Side-chain changes in a nanobody designed against an Rrf2 family regulator

The target was an Rrf2 family transcriptional regulator from a Chloroflexota bacterium: MLSRRADYGVRAMLDVALQSPTNRLVVAEIAERQSIPAHFLAKIVPRLARAGLLQTSLGASGGVTLAVPADQITLLQIIEAIDGPLTLNLCSIDPIQCHQSKDCVLLDVWCNAQTKLNETLAQTRLVDLVAHQRRVASENKS

The starting design was a nanobody (VHH) of 113 residues: DVQLQASGGGSVQAGGSLRLSCVASQNITRFFAMGWYRQVPGSQRERVALILIGATYYAGSVEGRFTISRDNAKNSIYLQMNNLKPEDSAVYYCRAMYVGDYWGQGTQVTVSS

The predicted pose of the binder on its target:
């Protein structure tokens, strides 16, 4: 399951992409628009910046922009920037259960499932999410 | 695109040792798993060894004899094969997994009695 931090990170990136490709956004306004607790967003933004997805400016307001164009950002990149590499249960097997991990018959299933999950998330670009969100917003206003 | 180049195969007598190498064209820290598989003509490819973040796995038939390792600086994984048996004769393939599933071209290992 997607972590709450990763969900908030995706919402934050989507908000930045939706509001302006050229204007610096105030972090507090992102938090308000996306209903993200401000203290969570304060921890998430540095991770996204460290991953090269956001560019931040110092100052009282704390402005952010995309570091690269939205068509070069994938959902997988956003999630991994926040949670690190995804794992479906690839044998962070407790040391007490170490004997089972040596010959796990489900290992191939988990590895294959992880690859397919990564493919799905890597195929979803931030620009696609922006386009979808704008389409939904247009339909709701009519 | 990821390219994997396997090498180190050859002929050896039973009881001997070989070391296989697999070099990736990209930084291997991006893969959640890498490993070695082997195939005898007419059979399906079988997993020999797998290395993940914080864990390694071996087929029962090679445990204690084979050791998988990785060197991030050289973008490589290795398979140290000791006490080789004729039933270890196969084409060995390296594999890397992330967004895609990538395979090397294979290297032949032949163990004679």
């Amino acid at each position: 399951m997607l972590s709450r931090r990763a969900d908030y990170g995706v919402r934050a990136m989507l908000d930045v992409a939706l509001q302006s490709p050229t204007n610096r956004l105030v972090v507090a306004e992102i938090a308000e628009r996306q209903s993200i607790p401000a203290h969570f967003l304060a921890k998430i933004v540095p991770r996204l910046a460290r991953a090269g997805l956001l560019q931040t400016s110092l100052g009282a307001s704390g402005g952010v922009t995309l570091a690269v164009p939205a068509d070069q950002i994938t959902l997988l990149q956003i999630i991994e920037a926040i949670d690190g590499p995804l794992t479906l249960n690839l044998c962070s097997i407790d040391p007490i259960q170490c004997h089972q991990s040596k010959d796990c018959v489900l290992l191939d299933v988990w590895c294959n499932a992880q690859t397919k999950l990564n493919e799905t998330l890597a195929q979803t670009r931030l620009v696609d999410l922006v386009a979808h969100q704008r389409r939904v917003a247009s339909e709701n206003k009519s | 695109d990821v390219q994997l180049q396997a090498s180190g195969g050859g002929s050896v007598q039973a009881g001997g040792s070989l070391r296989l190498s697999c070099v990736a064209s990209q930084n291997i820290t991006r893969f959640f798993a890498m490993g070695w598989y082997r195939q005898v003509p007419g059979s399906q490819r079988e997993r020999v060894a797998l290395i993940l973040i914080g864990a390694t796995y071996y087929a029962g038939s090679v445990e204690g004899r084979f050791t998988i390792s990785r060197d991030n600086a050289k973008n490589s994984i290795y398979l140290q094969m000791n006490n080789l048996k004729p039933e270890d004769s196969a084409v060995y393939y390296c594999r890397a997994m992330y967004v895609g599933d990538y395979w090397g071209q294979g290297t032949q290992v032949t163990v004679s009695s």

Both chains are numbered sequentially, without an antibody numbering scheme. The starting site centred on a helical stretch of the target running from L107 to A122. Binder F32 in CDR1 lay against its middle, L50 and Y57 in CDR2 met target L107, and framework R47 formed a salt bridge with target D108. In CDR3, Y98 reached across to target L76 and E80. All structures and binding effects described here were computed, and none was measured. Each trial changed the best design so far, called the template.

1. The first trial combined L52F and I53G in CDR2 with V99T in CDR3. L52 had only grazed target L107, I53 had rested on P85, and V99 had lain against N118, E119 and A122. The variant looked like a better binder in the prediction and became the template. In a shifted pose, F52 met target N89, L107, W110 and C111, G53 made no lasting contact, and T99 kept N118 and E119. The ring probably filled space that leucine had left open, although no change was tested alone.

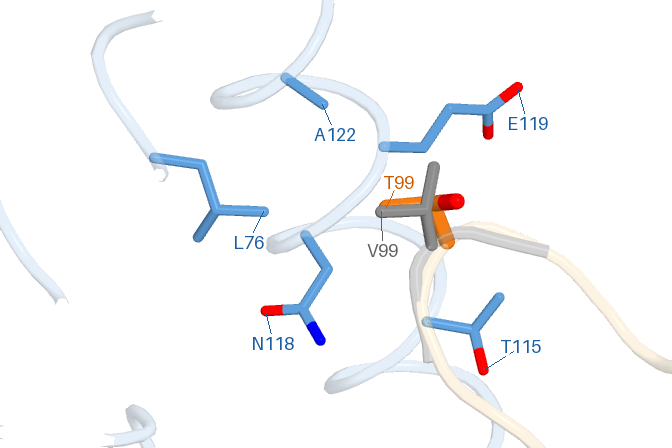
V99T is shown near target N118, E119 and A122, with the old side chain gray, the new one orange and target residues blue. Only one of the repeated predictions is pictured each time, with dashes for its possible hydrogen bonds; the text counts only contacts that most of the models share.

2. F52I and Y98F were made with T56V, at a position with no steady contact. F52 had covered the target patch around W110, while Y98 had touched L76 and hydrogen-bonded to E80. The predicted complex was less stable, and the template was kept. The pose moved: I52 reached only target C111, and F98 kept its backbone bond to N118 but lacked the hydroxyl for E80. Binder Y57 also lost its bond to target N89. New bonds from binder Y37 and R95 to target D108 and N112 apparently did not compensate.

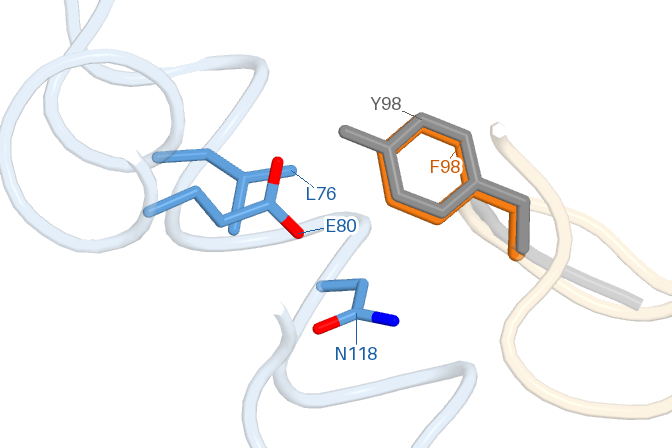
Y98F is shown with target L76, E80 and N118.

3. F32N, F52L, G53S and Y98G came next. F32 had lain against target C111, Q114 and T115, F52 beside W110, and Y98 at L76 and E80, while G53 had been free. The binder was now predicted to bind far less readily, and no reliable pose emerged. Removing so much aromatic surface was the likely cause, though the loss could not be assigned to one position.

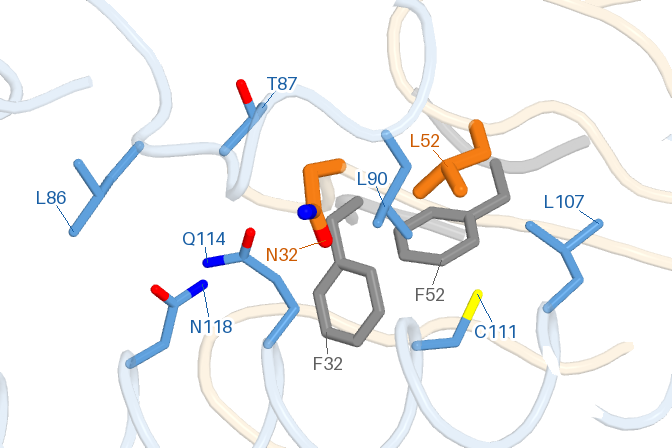
F52L and F32N are shown with target L107, C111 and Q114.

4. G100R was made alone in CDR3, where glycine had only brushed target T115. The binder bearing it was predicted to engage the target more tightly and became the template. R100 also merely brushed T115, so the contacts did not explain the gain.

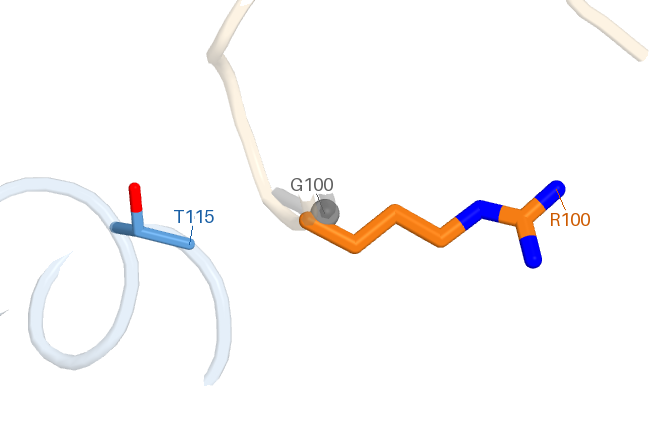
G100R is shown beside target T115.

5. This trial combined F32E, Y58D, Y98R and T99W. F32 had covered target C111, Q114 and T115, Y58 had grazed K102, Y98 had bonded to E80, and T99 had met N118 and E119. The variant was expected to show much weaker binding and could not be placed with confidence. Charges at 32 and 98 were probably costly to bury where rings had sat, and tryptophan may have crowded position 99.

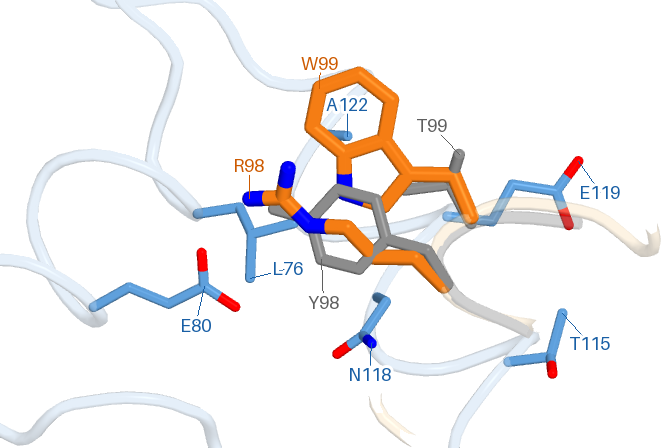
T99W and Y98R are laid onto the template's pose near target E80, N118 and E119.

6. Y57F, Y58R, R95I and T99D were tested together. Y57 had hydrogen-bonded to target N89 and touched L107, Y58 and R95 had lightly met K102 and N112 respectively, and T99 had adjoined N118 and E119. In the model, the variant looked like a far worse binder, with no dependable pose. Like charges may have contributed, since D99 would face target E119 and R58 would approach target K102.

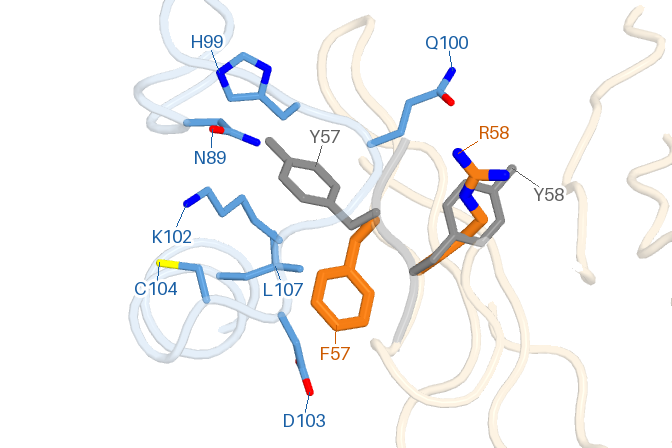
Y57F and Y58R are laid onto the template's pose near target N89, K102 and L107.

7. The changes were F32Y, F52L, Y58V and T99Q. The two phenylalanines had flanked target C111, Y58 had skimmed K102, and T99 had lain against N118 and E119. The computed complex was much less stable, and its arrangement was uncertain. Leucine at 52 had been compatible with the starting pose, so its return was perhaps only part of the cause, alongside the added bulk at 32 and 99.

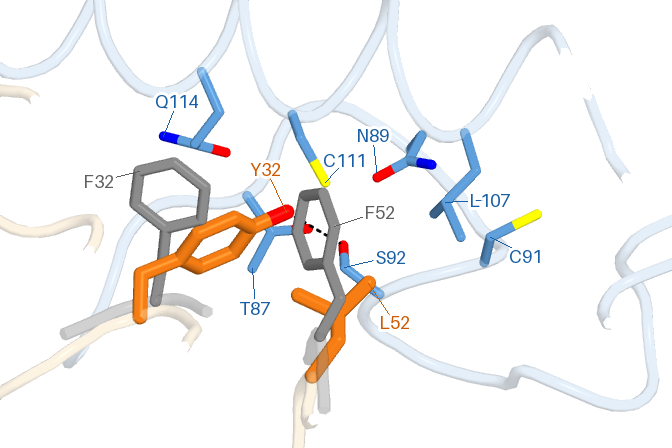
F32Y and F52L are shown with target L107, C111 and Q114.

8. F52Y and G53L were joined by Y98V and T99S. F52 had contacted target W110 and its neighbours, G53 had lain just within reach of S92, and Y98 and T99 had met the region of E80 and N118. The binder was predicted to bind much less readily and found no convincing pose. Valine could not supply tyrosine's reach or its bond to target E80, which may have mattered as much as the enlargements in CDR2.

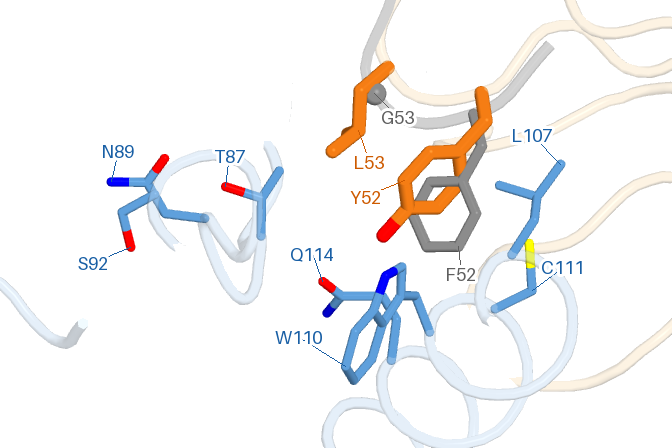
F52Y and G53L are shown with target N89, S92 and W110.

9. This trial made L50M, M97E, T99N and R100S. L50 had rested on target L107, M97 on C111, and T99 on N118 and E119, while R100 had grazed T115. The binder bearing these changes was modelled as engaging far less tightly, without a trustworthy pose. A carboxylate against the largely nonpolar target C111 was one plausible cause, and the arginine gained in trial 4 had also been removed.

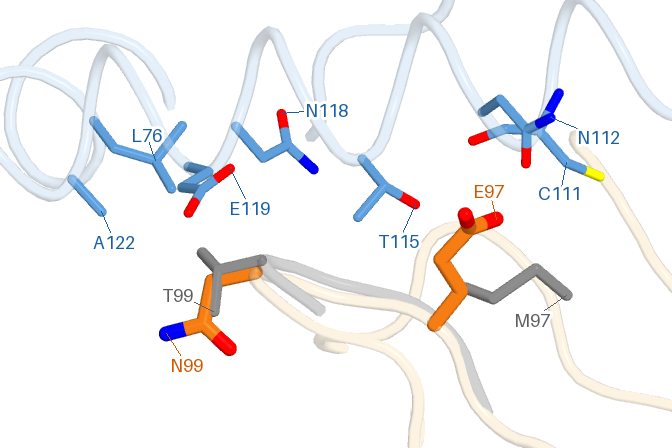
M97E and T99N are laid onto the template's pose near target C111, N118 and E119.

10. F32N, L50N and Y57F were combined. F32 had covered target C111, Q114 and T115, both L50 and Y57 had touched L107, and Y57 had bonded to N89. Much weaker binding was expected, and the model did not settle on a pose. The asparagines probably left target C111 and L107 poorly covered, as small amides make weak substitutes for hydrophobic side chains.

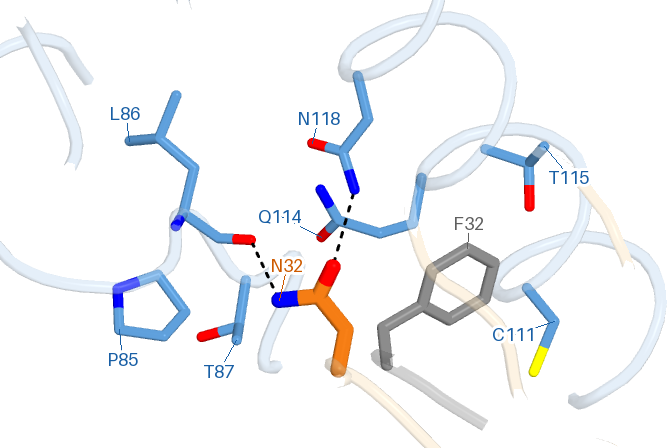
F32N is shown with target C111, Q114 and T115.

11. M97F was made alone, replacing the CDR3 methionine that had lain against target C111. The variant looked like a far worse binder in the prediction and had no credible placement. Because phenylalanine is also hydrophobic, shape was the likely problem: a flexible chain may fit where a rigid ring cannot.

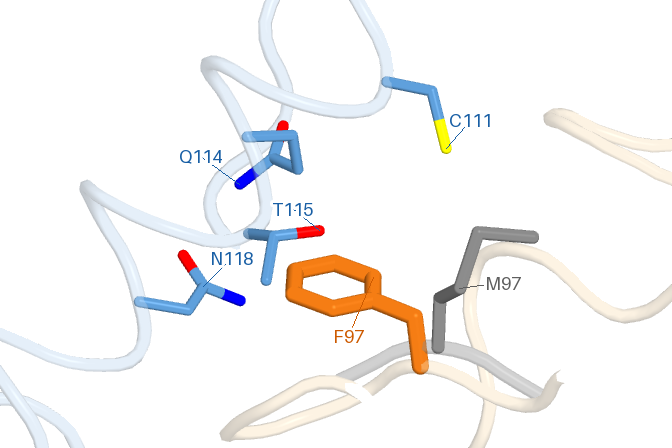
M97F is shown with target C111, Q114 and T115.

12. T29W in CDR1 was combined with A55L, T56N and Y57F in CDR2. T29 had made no steady contact, A55 had touched target C91, T56 had grazed H99, and Y57 had met L107 and bonded to N89. The predicted complex was more stable, and the variant became the template. W29 now lay on target G84 and P85, L55 on L90 and C98, and F57 among L90, Q97, Q100, S101 and L107, while N56 only skimmed S101. Binder Y58 gained a backbone bond to target S101, and F32 and R47 reached T87 and D103 respectively, though F52 left L107. Broader nonpolar coverage probably helped. Y57F had also appeared in trials 6 and 10, so those losses likely involved its companion changes.

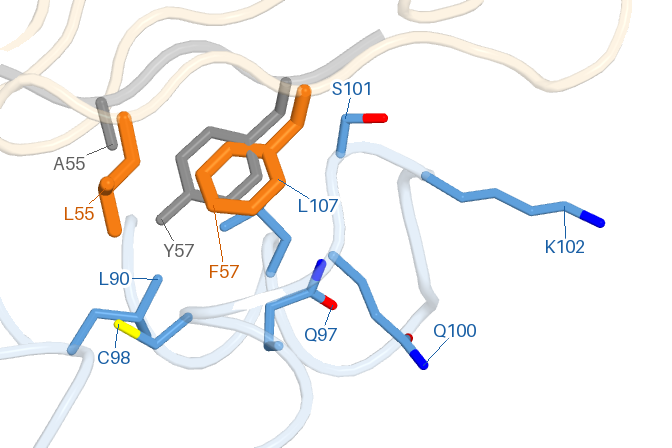
Y57F and A55L are shown with target L90, Q97, C98 and L107.

13. L55G removed the side chain that had rested on target L90 and C98. The binder was now predicted to bind less readily, and the template was kept. G55 had no lasting contact, and binder F32, R47 and F57 lost target T87, D103 and Q97 respectively, although F52 regained L107. This single change suggested that leucine both covered a hydrophobic patch and steadied the wider interface.

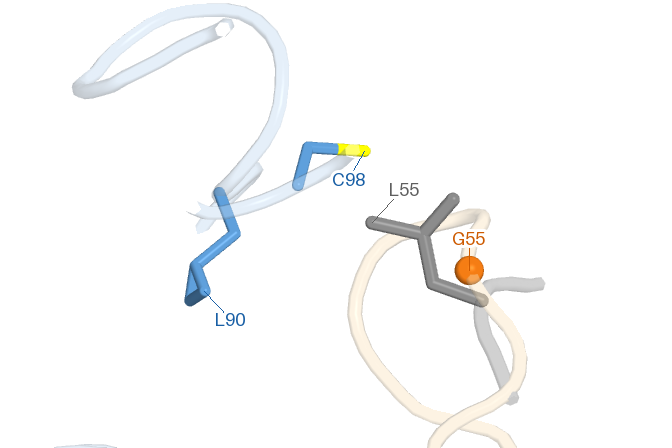
L55G is shown with target L90 and C98.

14. R30S, N56Q, Y98L and T99I were made together. R30 had lightly touched target E80 and P85, N56 had skimmed S101, Y98 had met L76 and bonded to E80, and T99 had adjoined N118 and E119. The binder bearing them was computed to engage far less tightly, with its pose unresolved. Losing the tyrosine's ring and hydroxyl was a likely contributor, since every variant lacking Y98 had fared worse, though always with other changes present.

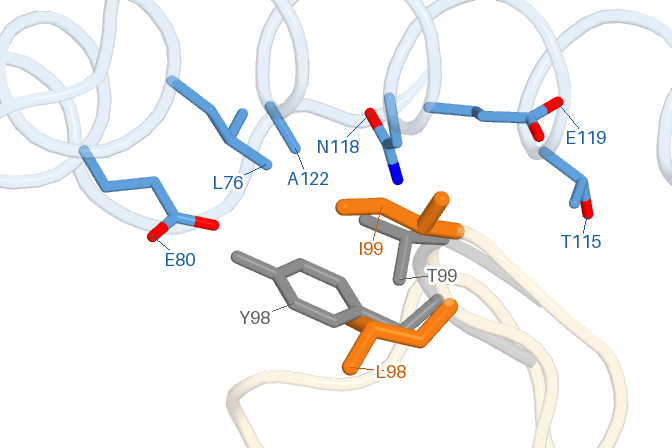
T99I and Y98L are laid onto the template's pose near target L76, E80 and N118.

15. This trial combined W29H, F32E, F57L and Y58S. W29 had covered target G84 and P85, F32 had spanned T87 to T115, F57 had sat between L90 and L107, and Y58 had made backbone bonds to S101 and D103. The variant was expected to bind much more weakly and gave no reliable pose. Smaller side chains at 29 and 57 and a charge at 32 probably gave up too much hydrophobic contact.

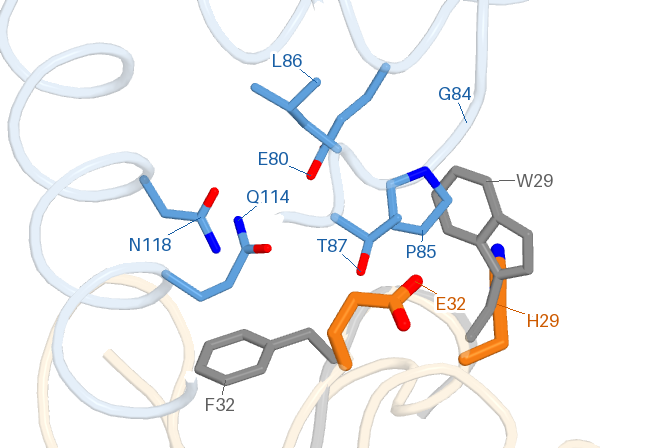
F32E and W29H are shown with target G84, P85, T87 and Q114.

The best design was that of trial 12, carrying T29W, L52F, I53G, A55L, T56N, Y57F, V99T and G100R. It was predicted to bind far better than the starting design, with moderate confidence in its interface.

Its sequence was: DVQLQASGGGSVQAGGSLRLSCVASQNIWRFFAMGWYRQVPGSQRERVALIFGGLNFYAGSVEGRFTISRDNAKNSIYLQMNNLKPEDSAVYYCRAMYTRDYWGQGTQVTVSS

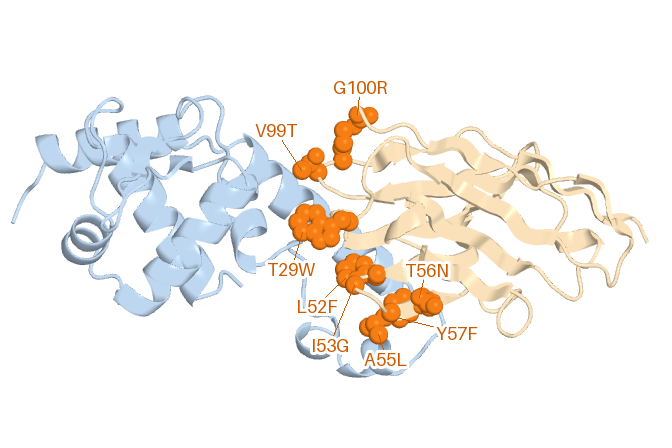
The whole final complex is shown with the target pale blue, the binder pale orange and the side chains that differ from the start as orange spheres.

Against this target, the predictions favored a hydrophobic core of binder F32, F52 and the flexible M97 around target C111, with L50 on target L107. They favored extending this cover with L55 and F57 near target L90, and with W29 over target P85. Tyrosine at 98 suited target L76 and E80 by offering both a ring and a hydrogen bond, and the small threonine at 99 suited N118 and E119. Binder R47, never varied, paired with target D103 and D108, while arginine at 100 was favored for reasons the contacts left unclear.

Changes in isolation argued against a phenylalanine at 97 and a glycine at 55. The combined trials argued, less directly, against polar or charged residues at 32, 50 and 97, against shrinking the ring at 52, and against giving up Y98.